# Fitting a nanobody to the antitoxin MqsA

Our target is the antitoxin MqsA from Escherichia coli.

Here is its sequence: MKCPVCHQGEMVSGIKDIPYTFRGRKTVLKGIHGLYCVHCEESIMNKEESDAFMAQVKAFRASVNAETVAPEFIVKVRKKLSLTQKEASEIFGGGVNAFSRYEKGNAQPHPSTIKLLRVLDKHPELLNEIR

And here is our starting nanobody, numbered sequentially rather than by an antibody scheme: EVQLVESGGGVVQPGGSLRLSCAASGFTLDNYDMYWYRQAAGIERELIASIDIEGSTYYVDSVKGRFTISRDNSENTMYLQMNSLRAEDTGLYYCASLVYRPRGNRLRISRYWGQGTLVTVSS

Structure prediction before any mutation:
């Protein structure tokens, strides 16, 4: 089948990895079956192929959304550590008002900060290693 | 036919402002995640901002607080308001999207790019 967009290449059955970005997070959607143009970036998928493609998209979008933390969790951990918002911002970074913004829901911490807060929630004594 | 057309680039002094536009045709812009990329000389295109179908925005750290992405569904147009411009903001600015279109019992999927609009920040 001739490519319906560029009219220069054939549509060939194949498997490709497709780059995908959502809310600043990058991934490569692996093993995507479809008809691909040998000349341009056009692809055509049947229902089974498109369902599989959209399932990978939805799974990645869900995983990205799960990397956020509730403001209430941030408040809980900060108070468990006996830190003011200013002290927390100095220790964990992000600027002098970072924890105020996190706790109001106006910003999300960097993923590394989220992971550190989750560790400190379970092991608050480890704060002494990073102060 | 899907098309993205950028405009609004130009020459501006450091500290100045520009508003870029990305006019979409052939699809409804607010049904897709939309992206702004920047390409400086000798460097690969880099994502700088995005707005998703739920209206959530993303900015890389180098532009956060200075750039604002938005869209106007009545004009089928996305914007990038660029304030406090710096020399390192010089480059070719592209809008992009991954667009899914039904075709009979099949789905056509393509990544589309505009032609780019040049922004030069110099004194």
């Amino acid at each position: 089948m001739k490519c319906p967009v560029c009219h220069q290449g054939e549509m060939v059955s194949g498997i490709k990895d497709i780059p995908y970005t959502f809310r600043g997070r990058k991934t490569v959607l692996k093993g995507i079956h479809g008809l691909y143009c040998v000349h341009c970036e056009e692809s055509i998928m049947n229902k089974e192929e498109s369902d599989a493609f959209m399932a990978q998209v939805k799974a990645f979008r869900a995983s990205v959304n799960a990397e956020t933390v509730a403001p209430e969790f941030i408040v809980k951990v900060r108070k468990k550590l006996s830190l003011t918002q200013k002290e927390a911002s100095e220790i964990f970074g992000g600027g002098v008002n970072a924890f105020s913004r996190y706790e109001k829901g106006n910003a999300q911490p960097h993923p590394s900060t989220i992971k550190l807060l989750r560790v400190l929630d379970k092991h608050p004594e480890l704060l002494n290693e990073i102060r | 036919e899907v098309q993205l057309v950028e405009s609004g680039g130009g020459v501006v002094q450091p500290g100045g402002s520009l508003r870029l536009s990305c006019a979409a045709s052939g699809f409804t812009l607010d049904n897709y995640d939309m992206y702004w990329y920047r390409q400086a000389a000798g460097i690969e295109r880099e994502l700088i901002a995005s707005i998703d179908i739920e209206g959530s925005t993303y900015y890389v750290d180098s532009v956060k607080g200075r750039f604002t992405i938005s869209r106007d569904n009545s004009e089928n147009t996305m914007y990038l308001q660029m304030n406090s411009l710096r020399a390192e903001d010089t480059g070719l600015y592209y809008c992009a999207s991954l667009v899914y279109r039904p075709r009979g019992n099949r789905l056509r999927i393509s990544r589309y790019w505009g032609q780019g609009t040049l922004v030069t920040v110099s004194s």

Every structure and binding outcome we discuss is a computational prediction, and none has been measured.

## Design 1

In the Glu54Asp/Leu107Met/Ile109Ala variant, predicted recognition of the target is about equal to that of the parent sequence, meaning our best so far. In the binder's CDR2, Asp54 keeps the salt bridge to target Arg23. In CDR3, positions 107 and 109 keep their backbone hydrogen bonds to target Met45 and Ser43. Ala109 loses isoleucine's packing against target Met45 and Phe53, but Met107 now reaches both, which may compensate. We keep the starting sequence.

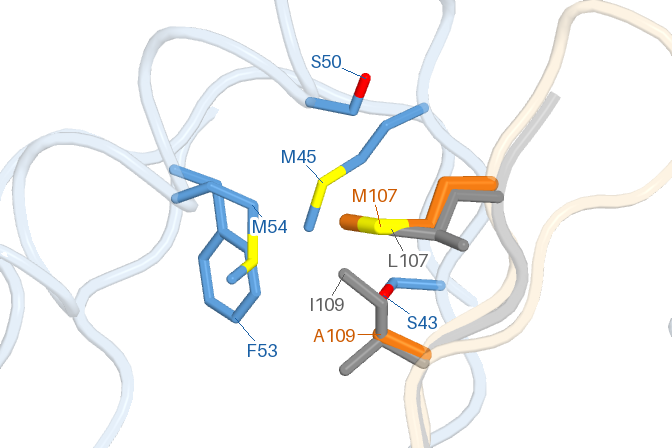
Leu107Met/Ile109Ala beside target Ser43, Met45, Ser50 and Phe53, with old side chains gray, new ones orange and target residues blue. In every panel, a dashed line is a polar contact in that particular model; the text goes by what most predictions agree on, which may be fewer bonds.

## Design 2

If we make Asp52Glu/Arg103Met/Arg106Met, the nanobody is predicted to bind worse. Both methionines rest against target Ile44, and Glu52 still pairs with target Arg23, but binder Glu54 loses its salt bridge to that arginine. Perhaps the longer acid at 52 displaces its neighbour, though we cannot separate the substitutions.

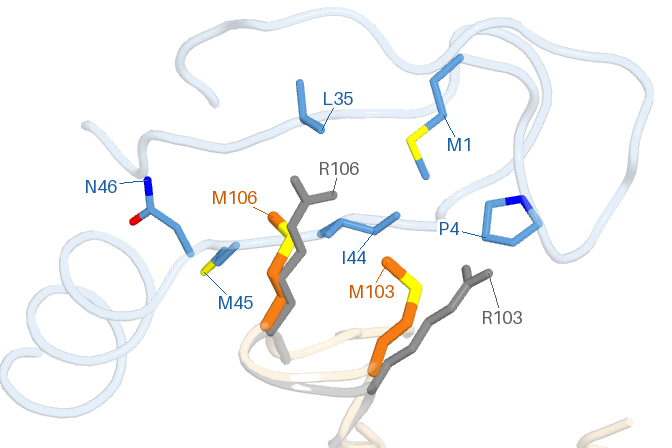
Arg103Met/Arg106Met near target Met1, Pro4, Ile44, Met45 and Asn46.

## Design 3

The Arg106Met/Ser110Tyr variant is expected to bind far worse. In the parent sequence, Arg106 lies against target Ile44 and Met45, and Ser110 hydrogen-bonds to target Glu42. The variant cannot be placed reliably on the target. Since Met106 still allowed a defined complex in design 2, suspicion falls on the bulky tyrosine.

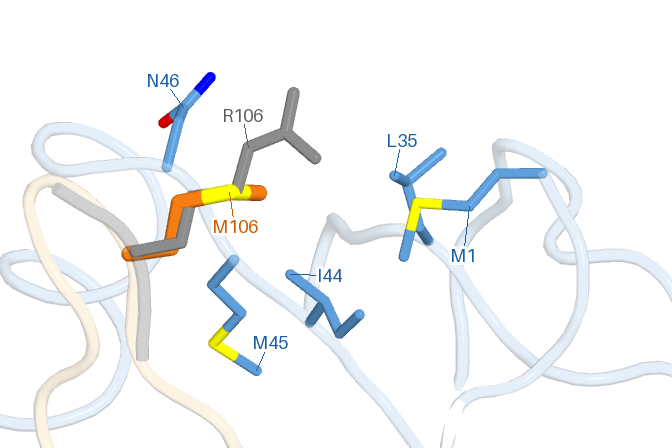
Arg106Met near target Ile44, Met45 and Asn46.

## Design 4

With Asp33Tyr/Arg111Phe, predicted recognition is far poorer than in the parent sequence. There, Asp33 in CDR1 forms a salt bridge with target Arg61, and Arg111 in CDR3 hydrogen-bonds to the backbone of target Pro19. We get no trustworthy structure, but tyrosine lacks the charge and phenylalanine the side-chain donor that those contacts need.

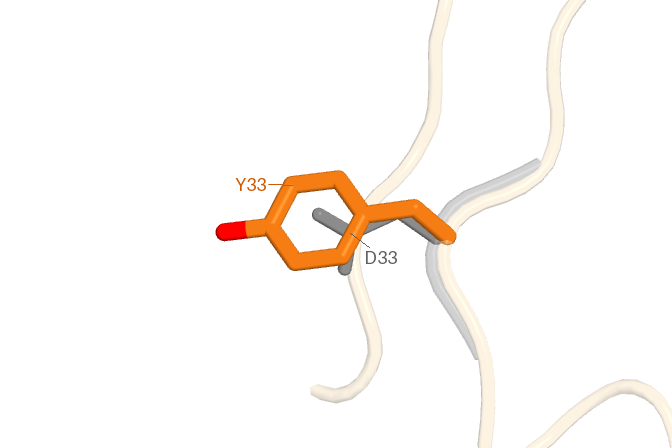
Asp33Tyr, with the old binder overlaid on the new pose and no target residue near enough to draw.

## Design 5

Make Ile53Gln/Leu107Ile, and the prediction is weaker binding. Binder position 53 only grazes target Arg61 either way, while Ile107 keeps the backbone bond to target Met45 and the packing on target Ser50. The contacts don't explain this loss.

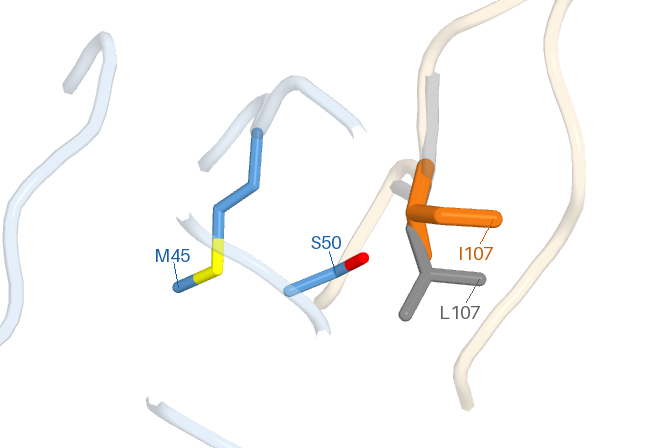
Leu107Ile beside target Met45 and Ser50.

## Design 6

The Ser50Trp/Tyr100His/Arg103Leu variant binds far worse, according to the prediction. Binder Ser50 and Arg103 only brush the target in the parent sequence, whereas Tyr100 sits against Phe53 and Met54 on a target helix. The new arrangement is too uncertain to read. Histidine may suit that hydrophobic patch poorly, or tryptophan may crowd target Arg23.

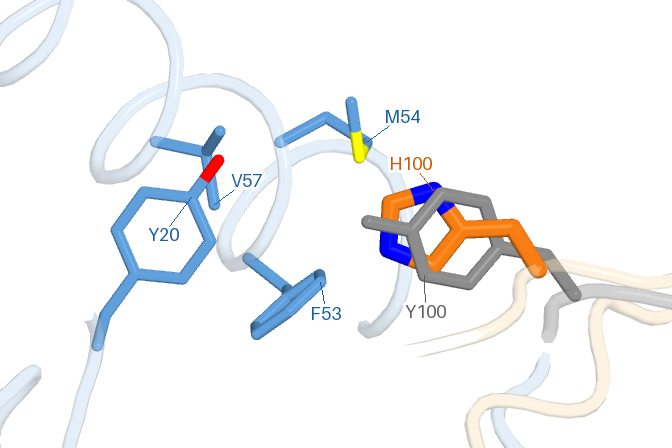
Tyr100His near target Tyr20, Phe53, Met54 and Val57.

## Design 7

In the Ser56Gly/Ser110Gly variant, predicted recognition improves, and this becomes our parent sequence. Notice that Gly110 gives up the hydrogen bond to target Glu42, and position 56 still only skims target Arg23. The gains appear elsewhere: binder Asp52 packs against that arginine, and binder Glu54 adds a salt bridge to target Arg61 and a hydrogen bond to target Asn65. Glycine's small size and flexibility may let the loops settle closer, but we cannot say which substitution matters.

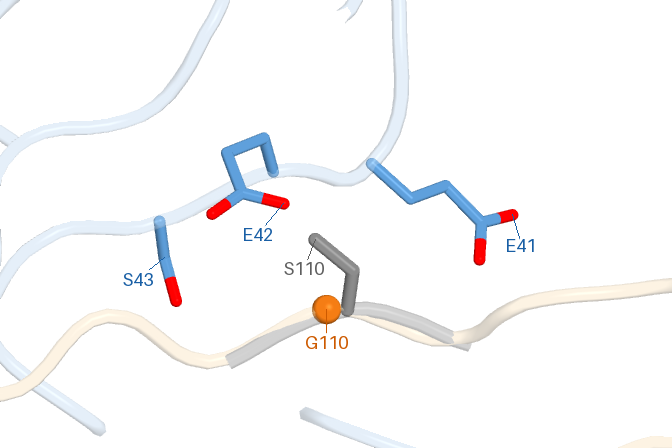
Ser110Gly beside target Glu41, Glu42 and Ser43.

## Design 8

If we make Arg103Tyr/Arg106Leu, we expect slightly better binding. Where Arg103 hardly meets the target, Tyr103 lies against its Met1, Pro4 and Ile44. Leu106 keeps contact with target Ile44 and Met45 and adds Asn46. This largely nonpolar patch plausibly prefers a ring and a hydrocarbon chain to charged groups. We carry both forward.

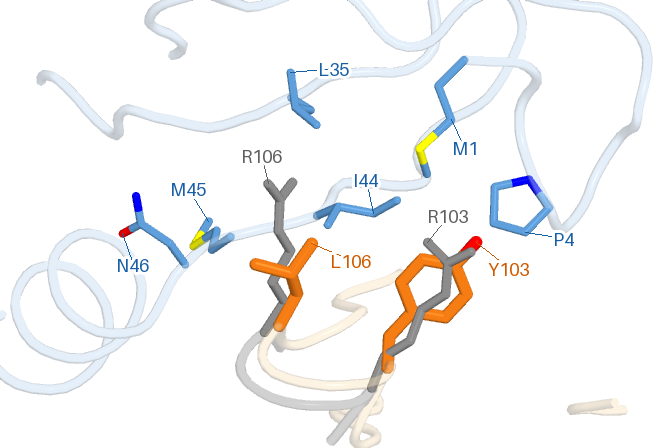
Arg103Tyr/Arg106Leu near target Met1, Pro4, Ile44, Met45 and Asn46.

## Design 9

The Asp52Lys/Tyr100Ile/Arg108Lys variant is predicted to bind far worse. Without a dependable complex, we reason from the old contacts. Lys52 puts a positive charge where an acid paired with target Arg23, so repulsion is plausible. But we also remove the ring that meets target Phe53 and Met54 and alter the partner of target Glu42, so the blame may be shared.

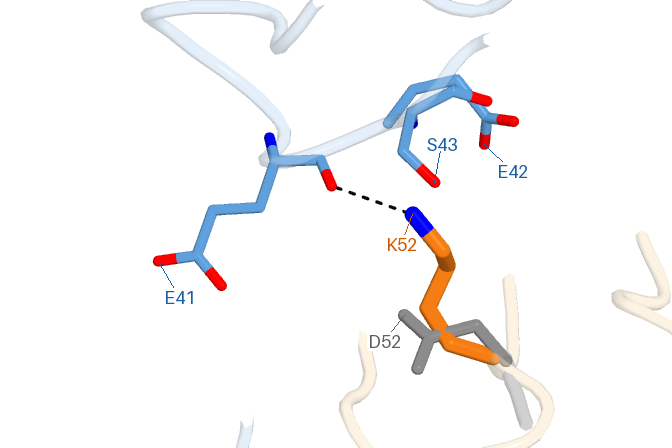
Asp52Lys, with the old binder overlaid on the new pose and target Glu41, Glu42 and Ser43 drawn.

## Design 10

With Leu107Met/Ile109Val, modelled recognition about matches the parent sequence, which we keep. The backbone bonds persist, Met107 meets target Ser50 as leucine does, and valine, unlike the earlier alanine, still reaches target Met45 and Phe53. Binder Glu54 loses its packing against target Phe22, at little apparent cost.

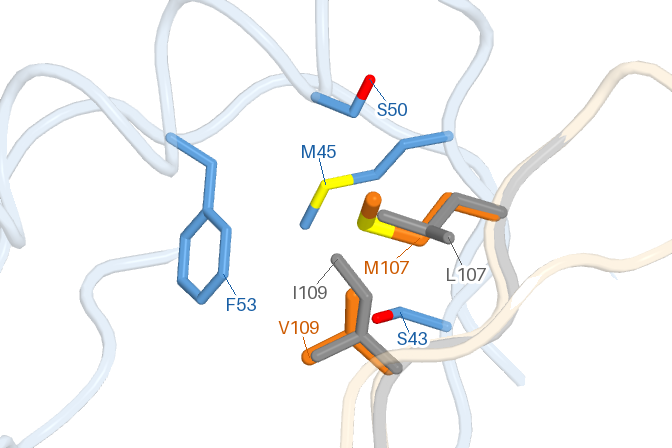
Leu107Met/Ile109Val beside target Ser43, Met45, Ser50 and Phe53.

## Design 11

If Gly55Asp/Leu107Tyr/Ile109Ser is made, computed binding gets worse. Asp55 finds no lasting partner, and Tyr107 spreads over target Asn46, Lys47 and Ser50. Small, polar Ser109 keeps its backbone bonds but loses the packing against target Met45 and Phe53, and this time position 107 doesn't fill in. That gap may contribute, as may the lost salt bridge between binder Glu54 and target Arg61.

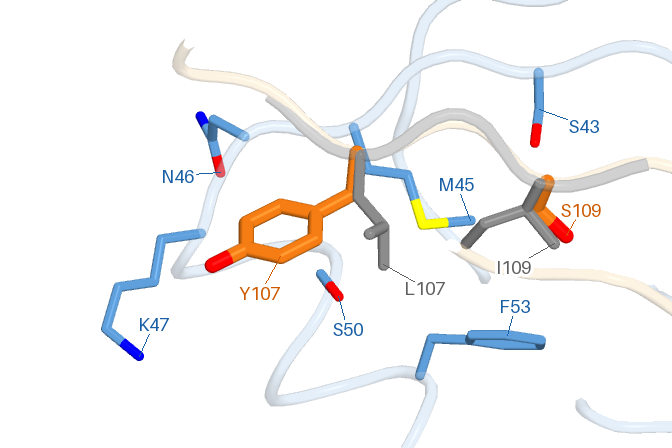
Leu107Tyr/Ile109Ser near target Met45, Asn46, Lys47, Ser50 and Phe53.

## Design 12

The Gly56Tyr/Tyr58Thr variant is expected to bind about equally well. In CDR2, Tyr56 lies against target Arg23, Ala70 and Pro71 and hydrogen-bonds to target Gln108, while Thr58 preserves contact with target Arg23 and Gly24. However, binder Glu54 lets go of target Phe22, Arg61 and Asn65. Gains and losses seem to cancel, and the parent sequence stays.

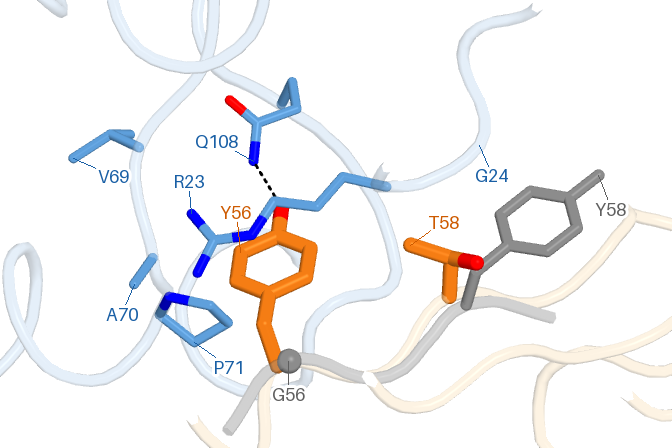
Gly56Tyr/Tyr58Thr near target Arg23, Gly24, Ala70, Pro71 and Gln108.

## Design 13

In the Arg101Leu/Leu107Met/Ile109Val variant, predicted recognition is slightly improved, giving us a new parent sequence. Positions 107 and 109 keep their contacts, and the same pair of substitutions was neutral in design 10, which points to Arg101Leu. Yet leucine gives up a salt bridge to target Glu42 and makes no stable contact of its own, so the contacts leave this small gain unexplained.

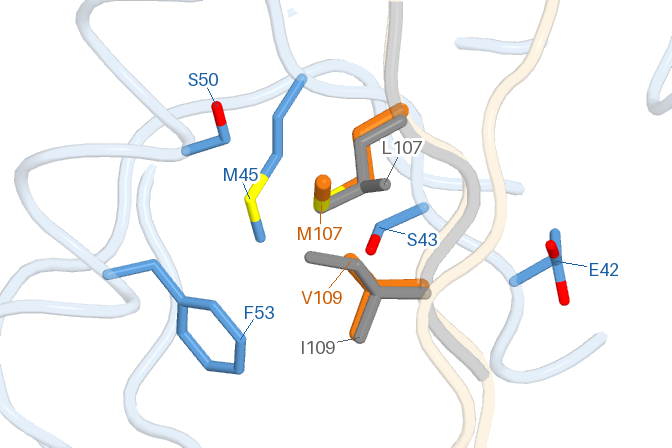
Leu107Met/Ile109Val near target Glu42, Ser43, Met45, Ser50 and Phe53.

## Design 14

Make Ile53Thr/Tyr100Met/Met107Leu, and the nanobody is predicted to bind about as well. Thr53 gains a hydrogen bond to target Arg61, and Leu107 makes the same contacts as methionine. Met100 takes over tyrosine's place against target Phe53 and Met54, suggesting that this patch can accept a hydrophobic partner without a ring. We carry none of these forward.

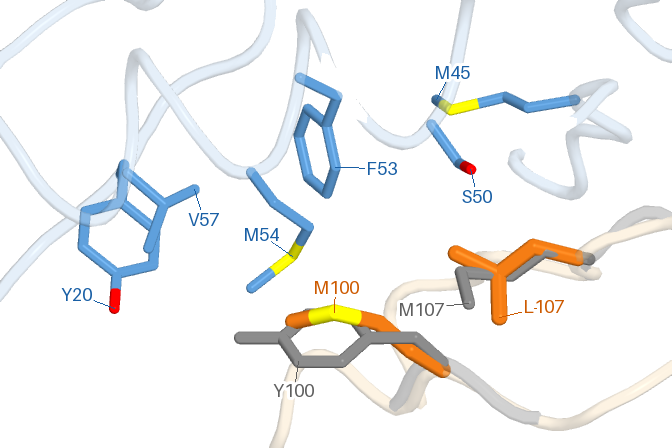
Tyr100Met/Met107Leu near target Met45, Ser50, Phe53 and Met54.

## Design 15

The Asp52Phe/Met107Tyr variant binds far worse in the prediction. Phe52 still touches target Phe22 and Arg23 but cannot form the salt bridge, and binder Tyr35, Glu54 and Tyr103 also lose contacts. The missing charge is a likely cause. Still, Tyr107, again reaching target Asn46 and Lys47, also appeared in design 11, so we cannot clear it.

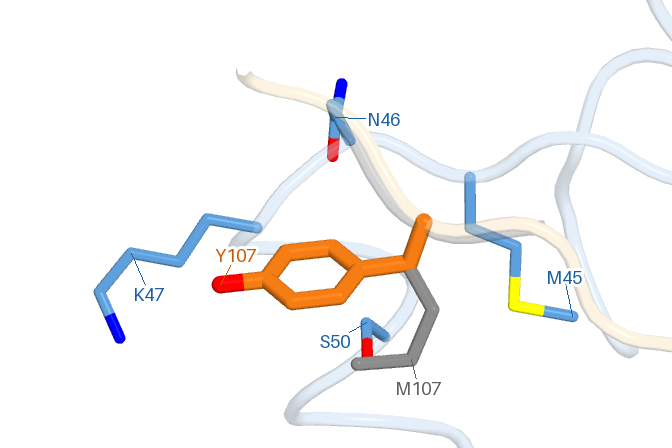
Met107Tyr beside target Met45, Asn46, Lys47 and Ser50.

## Design 16

With Asp33Gln/Glu54Tyr, computed recognition is poorer than in the parent sequence. Gln33 hydrogen-bonds to target Tyr20 and the backbone of target Thr21, and both new residues touch target Phe22. But the old acids' salt bridges to target Arg23 and Arg61 disappear, along with the bond to target Asn65. Neutral contacts apparently don't make up for that pairing of charges.

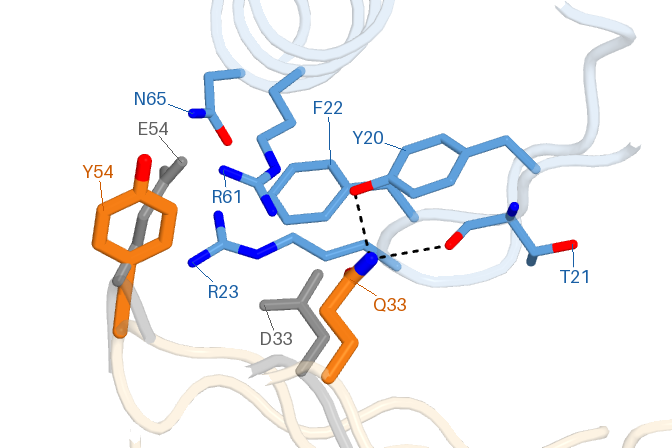
Asp33Gln/Glu54Tyr near target Tyr20, Thr21, Phe22, Arg23, Arg61 and Asn65.

## Design 17

If we make Glu54Ser/Tyr112His, expected binding is about the same, and we keep the parent sequence. His112 preserves tyrosine's hydrogen bond to target Glu42. Ser54 trades all of glutamate's contacts for a hydrogen bond to target Arg23. So the charge at 54 looks dispensable here, perhaps because binder Asp33 and Asp52 still pair with the target's arginines.

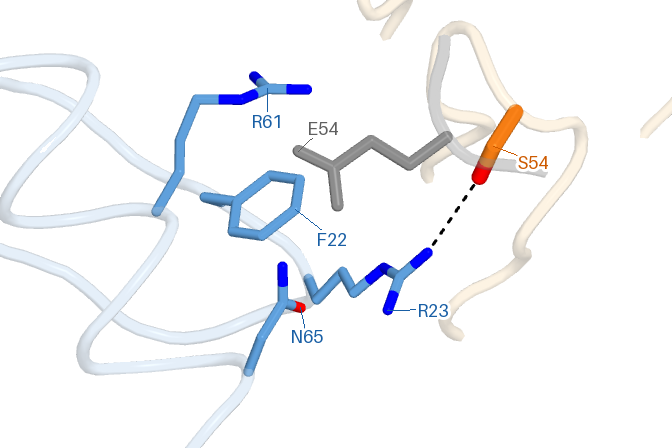
Glu54Ser near target Phe22, Arg23, Arg61 and Asn65.

## What MqsA wants from a binder

Our best sequence overall is design 13: EVQLVESGGGVVQPGGSLRLSCAASGFTLDNYDMYWYRQAAGIERELIASIDIEGGTYYVDSVKGRFTISRDNSENTMYLQMNSLRAEDTGLYYCASLVYLPYGNLMRVGRYWGQGTLVTVSS

It carries Ser56Gly/Arg101Leu/Arg103Tyr/Arg106Leu/Leu107Met/Ile109Val/Ser110Gly and is predicted to bind far better than the start, with a confidently modelled interface.

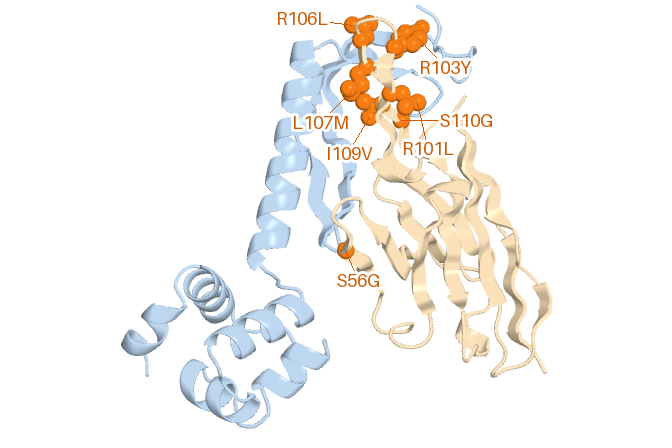
The whole final complex, with the target pale blue, the binder pale orange and side chains that differ from the start as orange spheres.

So what should we take away? First, the predictions favor acids facing target Arg61 and Arg23, specifically aspartates at binder positions 33 and 52, while 54 can also be aspartate or serine. Nearby, binder Tyr35 and Arg111 hydrogen-bond to the target's backbone, though neither is tested alone.

Second, they favor a CDR3 whose backbone at 107 and 109 pairs with target Met45 and Ser43. Leucine or methionine suits 107, isoleucine or valine suits 109, and 110 appears best kept small. Around that segment they favor hydrophobic cover: tyrosine or methionine at 100 against target Phe53 and Met54, and binder Tyr103 with Leu106 around target Ile44.

Finally, they argue against replacing binder Asp33 or Asp52, putting tyrosine at 107 or 110, or losing the packing on target Met45 and Phe53. Those warnings are inferences from combined substitutions. And as design 12 shows, a new contact may bring no predicted gain when it comes at the expense of existing ones.